Client: Which surface of the target does this nanobody cover? The target is the putative HTH-type transcriptional regulator YgaV from Ferrimicrobium.

Target sequence: MENLEELRKEYELLVSVMCKALNEPKRLLILTLLGERPHTVSDLVEEIGSPQANISQHLAILRDRGLVKATREGTSVTYSLSHQQILTVIATLREVMHDEVGHKQRLFATYVDPTPDTEAS

Starting nanobody: QVQLQESGGGLVQPGGSLRLSCAASGFNSGIFSMSWVRQAPGEGREWVSSINLWLGRTYYDDSVKGRFTIARDNVKNTLYLLMDSLKSDDTAVYYCTTRFISQPPDEPPGVWGQGTQVTVSS

Consultant: It covers a mostly helical patch. On one side are the target's Thr32, Leu33, Gly35 and Glu36, along with Glu47 and the loop residue Arg37. On the other are its Gln84, Leu87, Thr88, Ile90 and Ala91. Numbering is sequential along each chain and follows no antibody scheme. All structures and binding outcomes here are computed predictions, not measurements.

Client: The starting design is the current lead. Its Phe32, in CDR1, rests against the target's Thr32, Gly35, Glu36 and Leu87. Is F32R deleterious to binding?

Consultant: Yes, it is predicted to be highly deleterious. The design has no reliable pose, so its contacts are unknown. A flexible, charged arginine is probably a poor substitute for a flat ring in this partly nonpolar site.

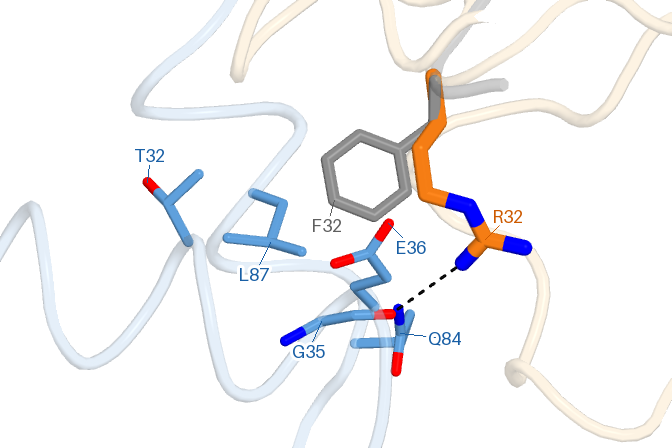
F32R, with the old side chain in gray, the new one in orange, and target Thr32, Gly35, Glu36, Gln84 and Leu87 in blue. Here and below, any dashes link polar atoms that lie close in one sampled model; the description keeps to bonds found in a majority of the models.

Client: The binder's Leu55, in CDR2, touches target Thr32, Leu33 and Glu36, while Pro104 in CDR3 grazes target Gln84. After L55H+P104M, does binding go down?

Consultant: Yes, predicted binding goes down sharply, and no convincing complex emerges. Histidine may be too polar for leucine's place, or losing proline may loosen CDR3. The two effects cannot be separated here.

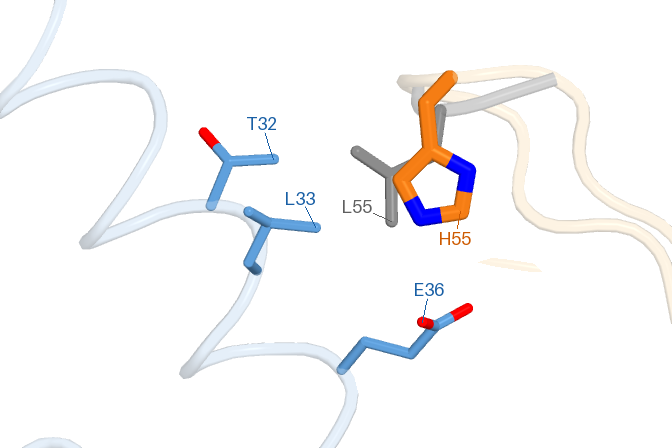
L55H, laid onto the earlier design's pose, beside target Thr32, Leu33 and Glu36.

Client: Arg99 in CDR3 hydrogen-bonds to the backbone of target Gly35 and Glu36. Evaluate R99Y against the current lead.

Consultant: It probably underperforms by a wide margin, and its placement is uncertain. Arginine offers several hydrogen-bond donors to backbone carbonyls, an arrangement that tyrosine's single hydroxyl is unlikely to reproduce.

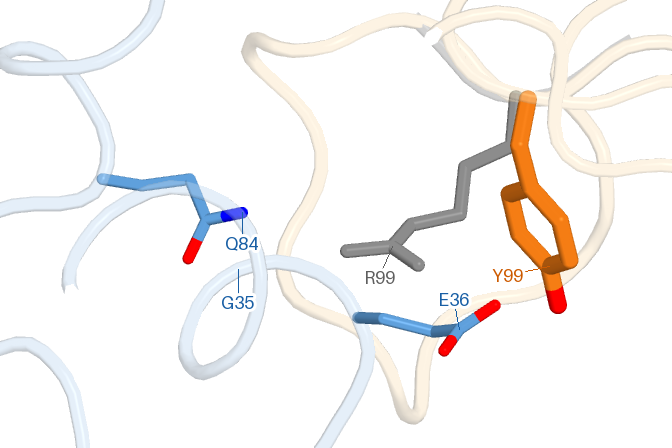
R99Y with target Gly35, Glu36 and Gln84.

Client: Ser29 in CDR1 only brushes the target's Ala91 and Glu95. Is S29G likely to hurt the interaction?

Consultant: No, the predicted interaction stays about the same. Glycine makes no lasting contact, which suggests that the serine contributes little in this setting. The current lead keeps Ser29.

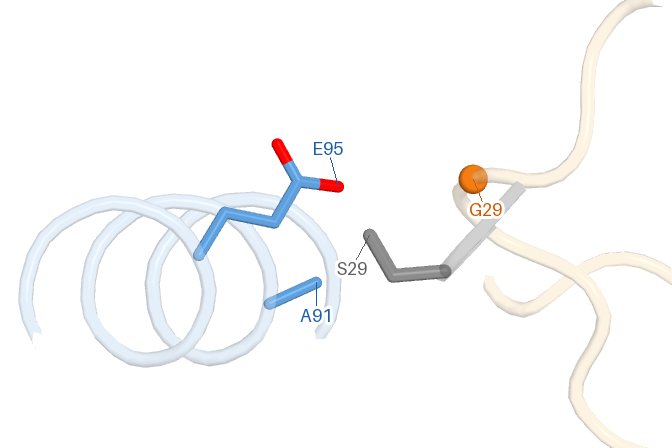
S29G near target Ala91 and Glu95.

Client: Trp54 in CDR2 lies against target Thr32, Leu87, Ile90 and Ala91. Does W54F reduce binding?

Consultant: Yes, it greatly reduces modelled binding. There is no dependable pose to inspect, but phenylalanine's single ring may cover too little of this largely hydrophobic patch. Being aromatic is apparently not enough.

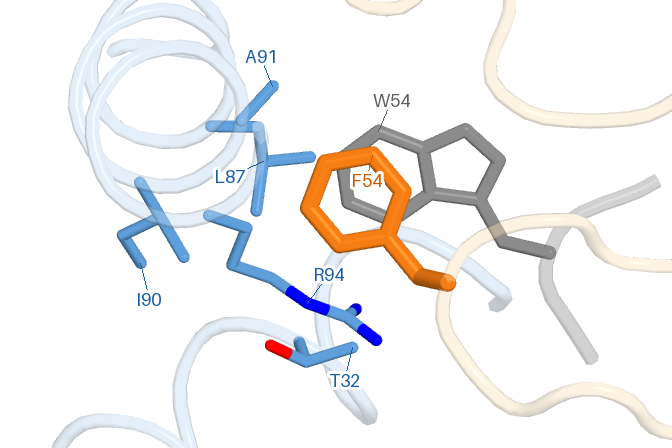
W54F among target Thr32, Leu87, Ile90, Ala91 and Arg94.

Client: Asn52 in CDR2 touches and hydrogen-bonds to target Glu36, and the binder's Trp54 covers the patch just described. Compare N52S+W54R with the current lead: which binds more tightly?

Consultant: The current lead is predicted to, by far. The new design cannot be placed with confidence. Serine may be too short for the hydrogen bond, and arginine would bring charge onto a nonpolar surface. Either or both could be responsible.

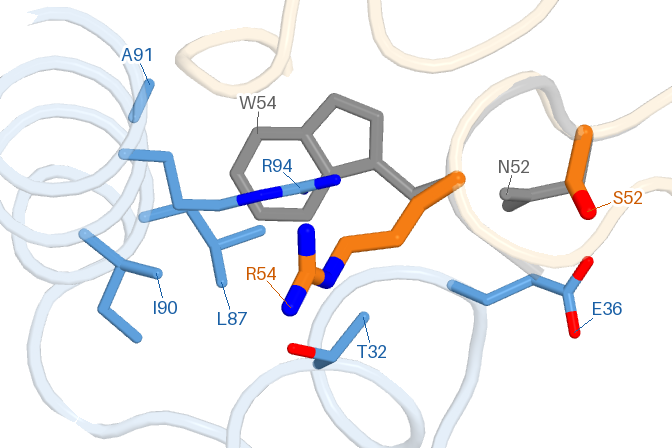
N52S+W54R, laid onto the earlier design's pose, with target Thr32, Glu36, Leu87, Ile90, Ala91 and Arg94.

Client: Ile101 in CDR3 sits against target Leu87 and Thr88, and its backbone hydrogen-bonds to target Gln84. Is I101V deleterious?

Consultant: No, it is predicted to be advantageous, and this design becomes the current lead. Valine keeps the same contacts. Elsewhere, binder Trp54 gains contact with target Arg94, while target Glu36 loses its packing with binder Asn52 and its backbone hydrogen bond with binder Arg99. The smaller side chain may let the binder settle differently, though the contacts do not clearly explain the gain.

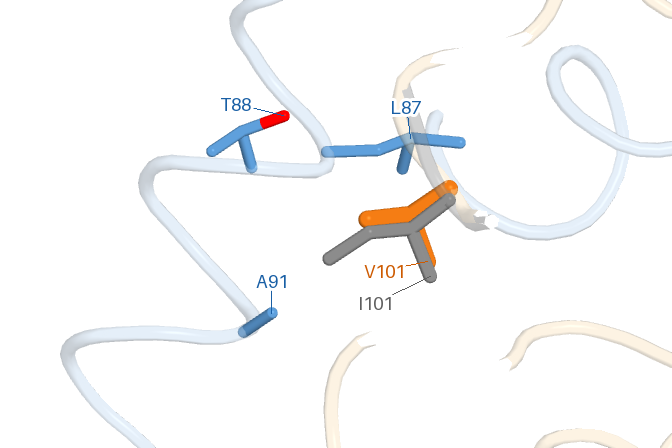
I101V, with the old binder laid onto the new pose, beside target Leu87, Thr88 and Ala91.

Client: In CDR2, Arg57 forms a salt bridge with target Glu47, and Thr58 has no regular partner on the target. After R57K+T58Q, does binding go down?

Consultant: No, computed binding goes up instead, so both mutations join I101V in the current lead. Lys57 keeps the salt bridge and also leans against Glu47, while Gln58 makes no consistent contact. The binder's Arg99 regains its bond to the backbone of target Glu36. Lysine may fit more comfortably beside Glu47, but neither mutation can be credited alone.

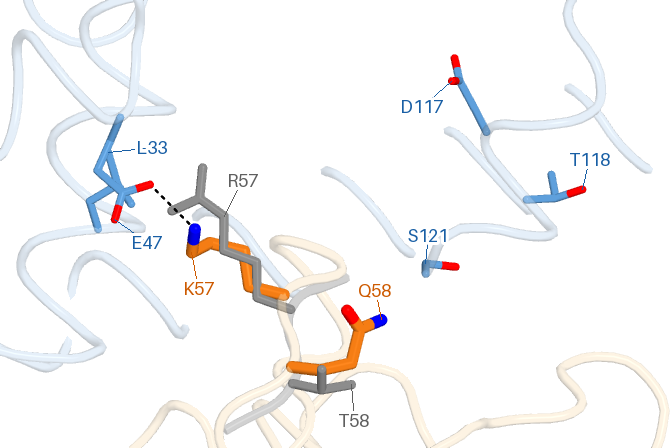
R57K+T58Q with target Leu33, Glu47, Asp117, Thr118 and Ser121.

Client: Gly30 in CDR1 has no stable contact with the target. Evaluate G30H against the current lead.

Consultant: It probably outperforms it, and is carried forward as the current lead. His30 rests on target Ala91 and hydrogen-bonds to target Glu95. The likely benefit is a wider interface, since histidine supplies both a ring for packing and a donor for the carboxylate where glycine has no side chain.

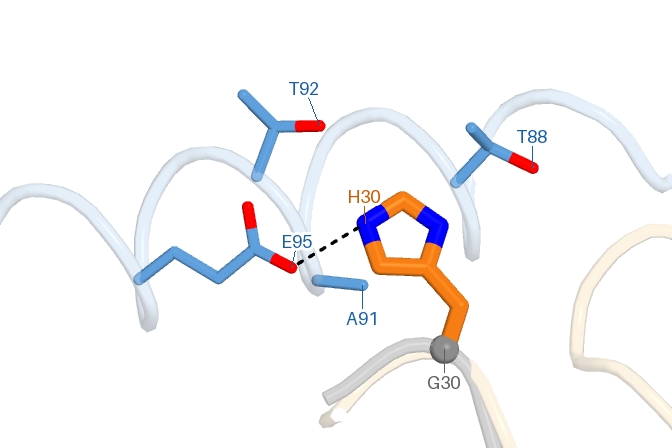
G30H beside target Thr88, Ala91, Thr92 and Glu95.

Client: The binder's Trp54 now contacts target Thr32, Ile90, Ala91 and Arg94. Is W54Q likely to hurt the interaction?

Consultant: Yes, it is expected to hurt badly. Glutamine hydrogen-bonds to Arg94 but gives up the ring's packing, and binder Arg99 loses its bond to target Glu36. The binder's Ser29 and Val101 pick up contact with target Ala91, and its His30 with target Thr92. These gains seem unable to replace tryptophan's broad nonpolar face.

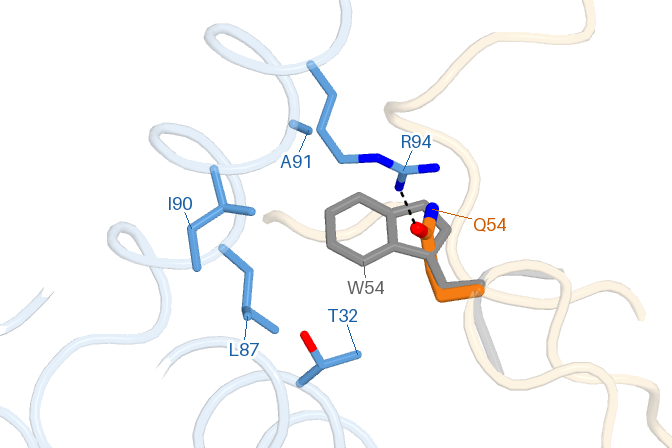
W54Q among target Thr32, Leu87, Ile90, Ala91 and Arg94.

Client: The binder's Phe32 still nestles against target Thr32, Gly35, Glu36 and Leu87. Does F32Y reduce binding?

Consultant: Yes, the predicted reduction is large. Tyrosine hydrogen-bonds to the backbone of target Thr32 and Glu36 and still touches Gly35 and Glu36, but no longer Leu87. Binder Arg99 also loses its bond to Glu36. Accommodating the hydroxyl may shift the ring and disturb its neighbours, so new hydrogen bonds need not mean a better design.

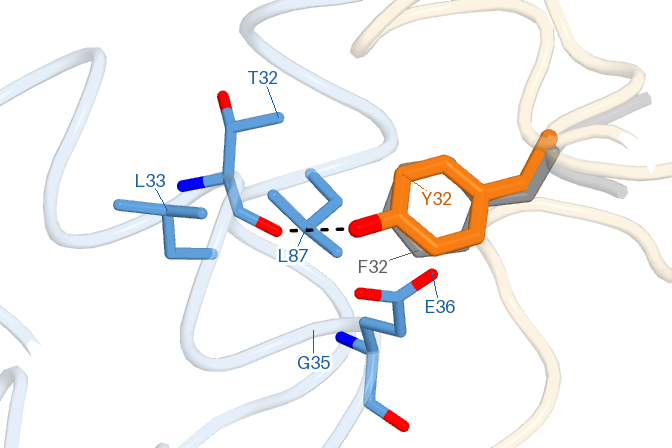
F32Y with target Thr32, Leu33, Gly35, Glu36 and Leu87.

Client: With the binder's Phe32 in that same site and its Leu55 against target Thr32, Leu33 and Glu36, compare F32T+L55Y with the current lead. Which binds more tightly?

Consultant: The current lead, by a large predicted margin. The new threonine makes no lasting contact, and Tyr55 touches only target Thr32 and Leu33. Binder Lys57 gains packing against target Glu47, but the hydrogen bonds from binder Tyr59 to target Glu36 and from binder Arg99 to target Gly35 disappear. Threonine probably leaves the ring's site unfilled, although the bulkier Tyr55 may share the blame.

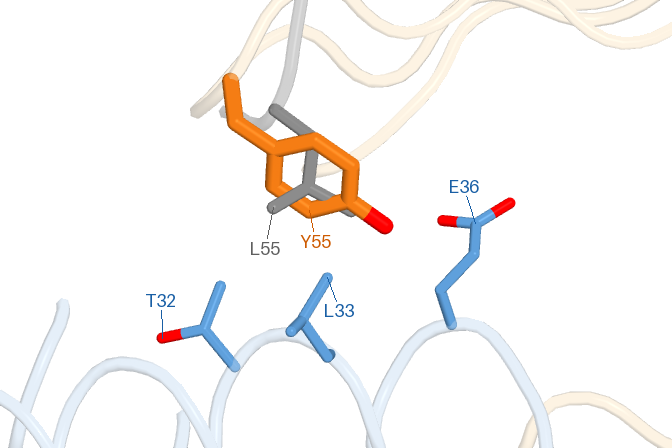
L55Y beside target Thr32, Leu33 and Glu36.

Client: F32I puts a branched hydrophobic side chain where the binder's ring meets target Thr32, Gly35, Glu36 and Leu87. Is it deleterious?

Consultant: Yes, severely so in the prediction. Isoleucine does not engage the target steadily. Binder Leu55 loses contact with target Glu36, and binder Arg99 loses its bonds to the backbone of Gly35 and Glu36. Taken with the other substitutions here, this suggests that the site needs a side chain that is flat as well as nonpolar.

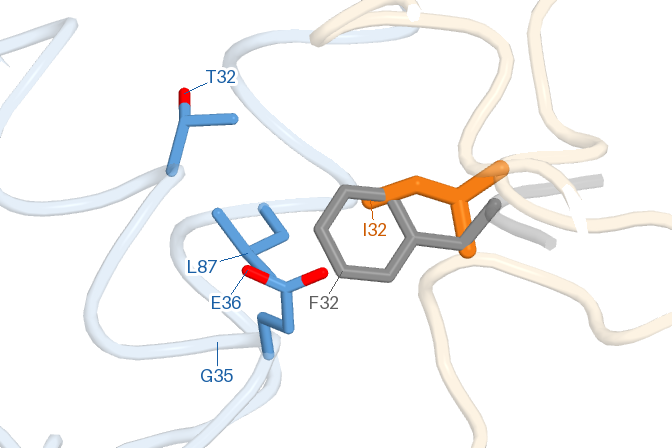
F32I with target Thr32, Gly35, Glu36 and Leu87.

Client: The binder's His30 touches target Ala91 and bonds to Glu95, while its Trp54 covers target Thr32, Ile90, Ala91 and Arg94. After H30R+W54L, does binding go down?

Consultant: Yes, modelled binding falls steeply. Arg30 forms a salt bridge with target Glu95 and a hydrogen bond with target Thr92, but Leu54 reaches only target Thr32. Losing tryptophan is the likelier cause, given the other designs that replace it. The effect of Arg30 alone is unknown.

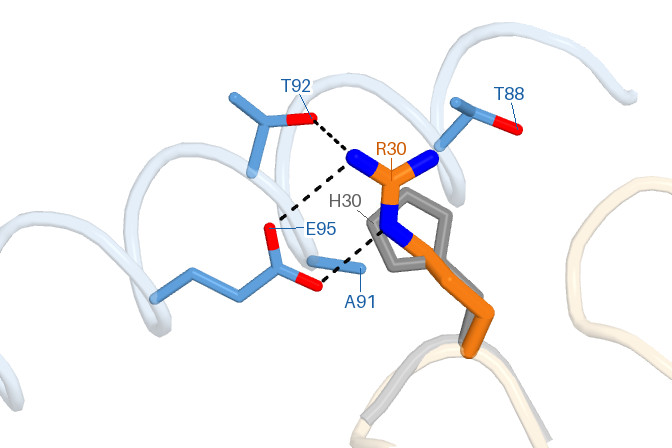
H30R beside target Thr88, Ala91, Thr92 and Glu95.

Client: The binder's Val101 touches target Leu87 and Thr88, with its backbone bonded to target Gln84. Evaluate V101L against the current lead.

Consultant: It probably underperforms, so valine stays. Leucine keeps the backbone bond and the Leu87 contact but loses Thr88, and binder His30 comes away from target Ala91. Since valine ranks above both isoleucine and leucine, a compact side chain seems to fit best.

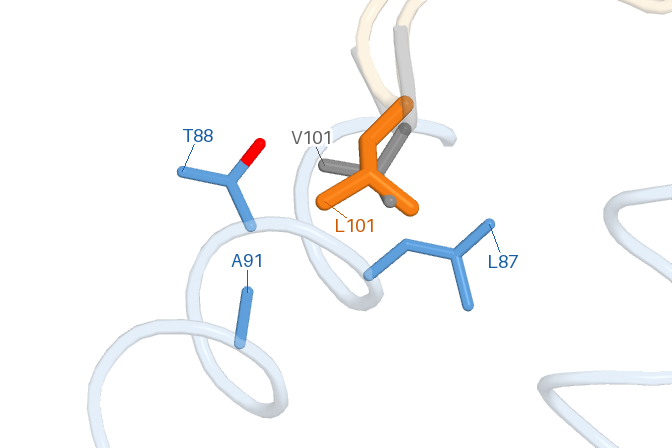
V101L with target Leu87, Thr88 and Ala91.

Client: Which design is best overall?

Consultant: The one carrying G30H+R57K+T58Q+I101V. It is predicted to bind far better than the start, with moderate confidence in the modelled interface.

Its sequence: QVQLQESGGGLVQPGGSLRLSCAASGFNSHIFSMSWVRQAPGEGREWVSSINLWLGKQYYDDSVKGRFTIARDNVKNTLYLLMDSLKSDDTAVYYCTTRFVSQPPDEPPGVWGQGTQVTVSS

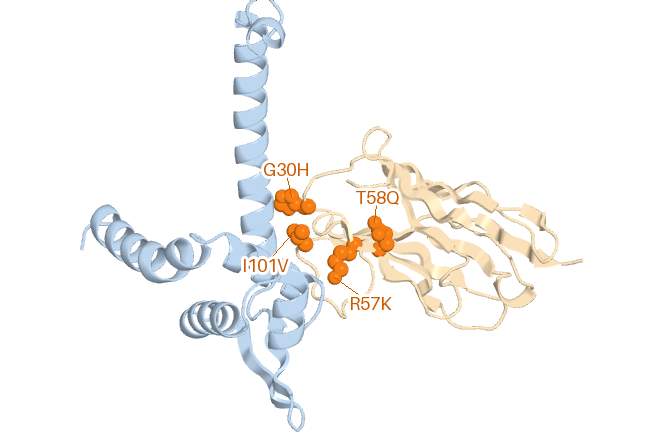
The whole final complex, with the target in pale blue, the binder in pale orange and the side chains of G30H+R57K+T58Q+I101V as orange spheres.

Client: What does this target want from a binder?

Consultant: The predictions favor an aromatic core: binder Phe32 against target Thr32, Gly35, Glu36 and Leu87, and binder Trp54 across target Thr32, Ile90, Ala91 and Arg94. Beside it, they favor binder Arg99 for the backbone of target Gly35 and Glu36, and a compact Val101 against target Leu87 and Thr88.

At the edges, they favor binder His30 reaching target Ala91 and Glu95, and binder Lys57 pairing with target Glu47, though that lysine is judged only together with Gln58. The best design also keeps its Asn52, Leu55 and Tyr59 around target Glu36, but their individual importance is not established.

The predictions argue against replacing either core aromatic, even with a close relative, exchanging Arg99 for tyrosine, or enlarging Val101. They favor new polar contacts that extend the interface while leaving its core packing intact.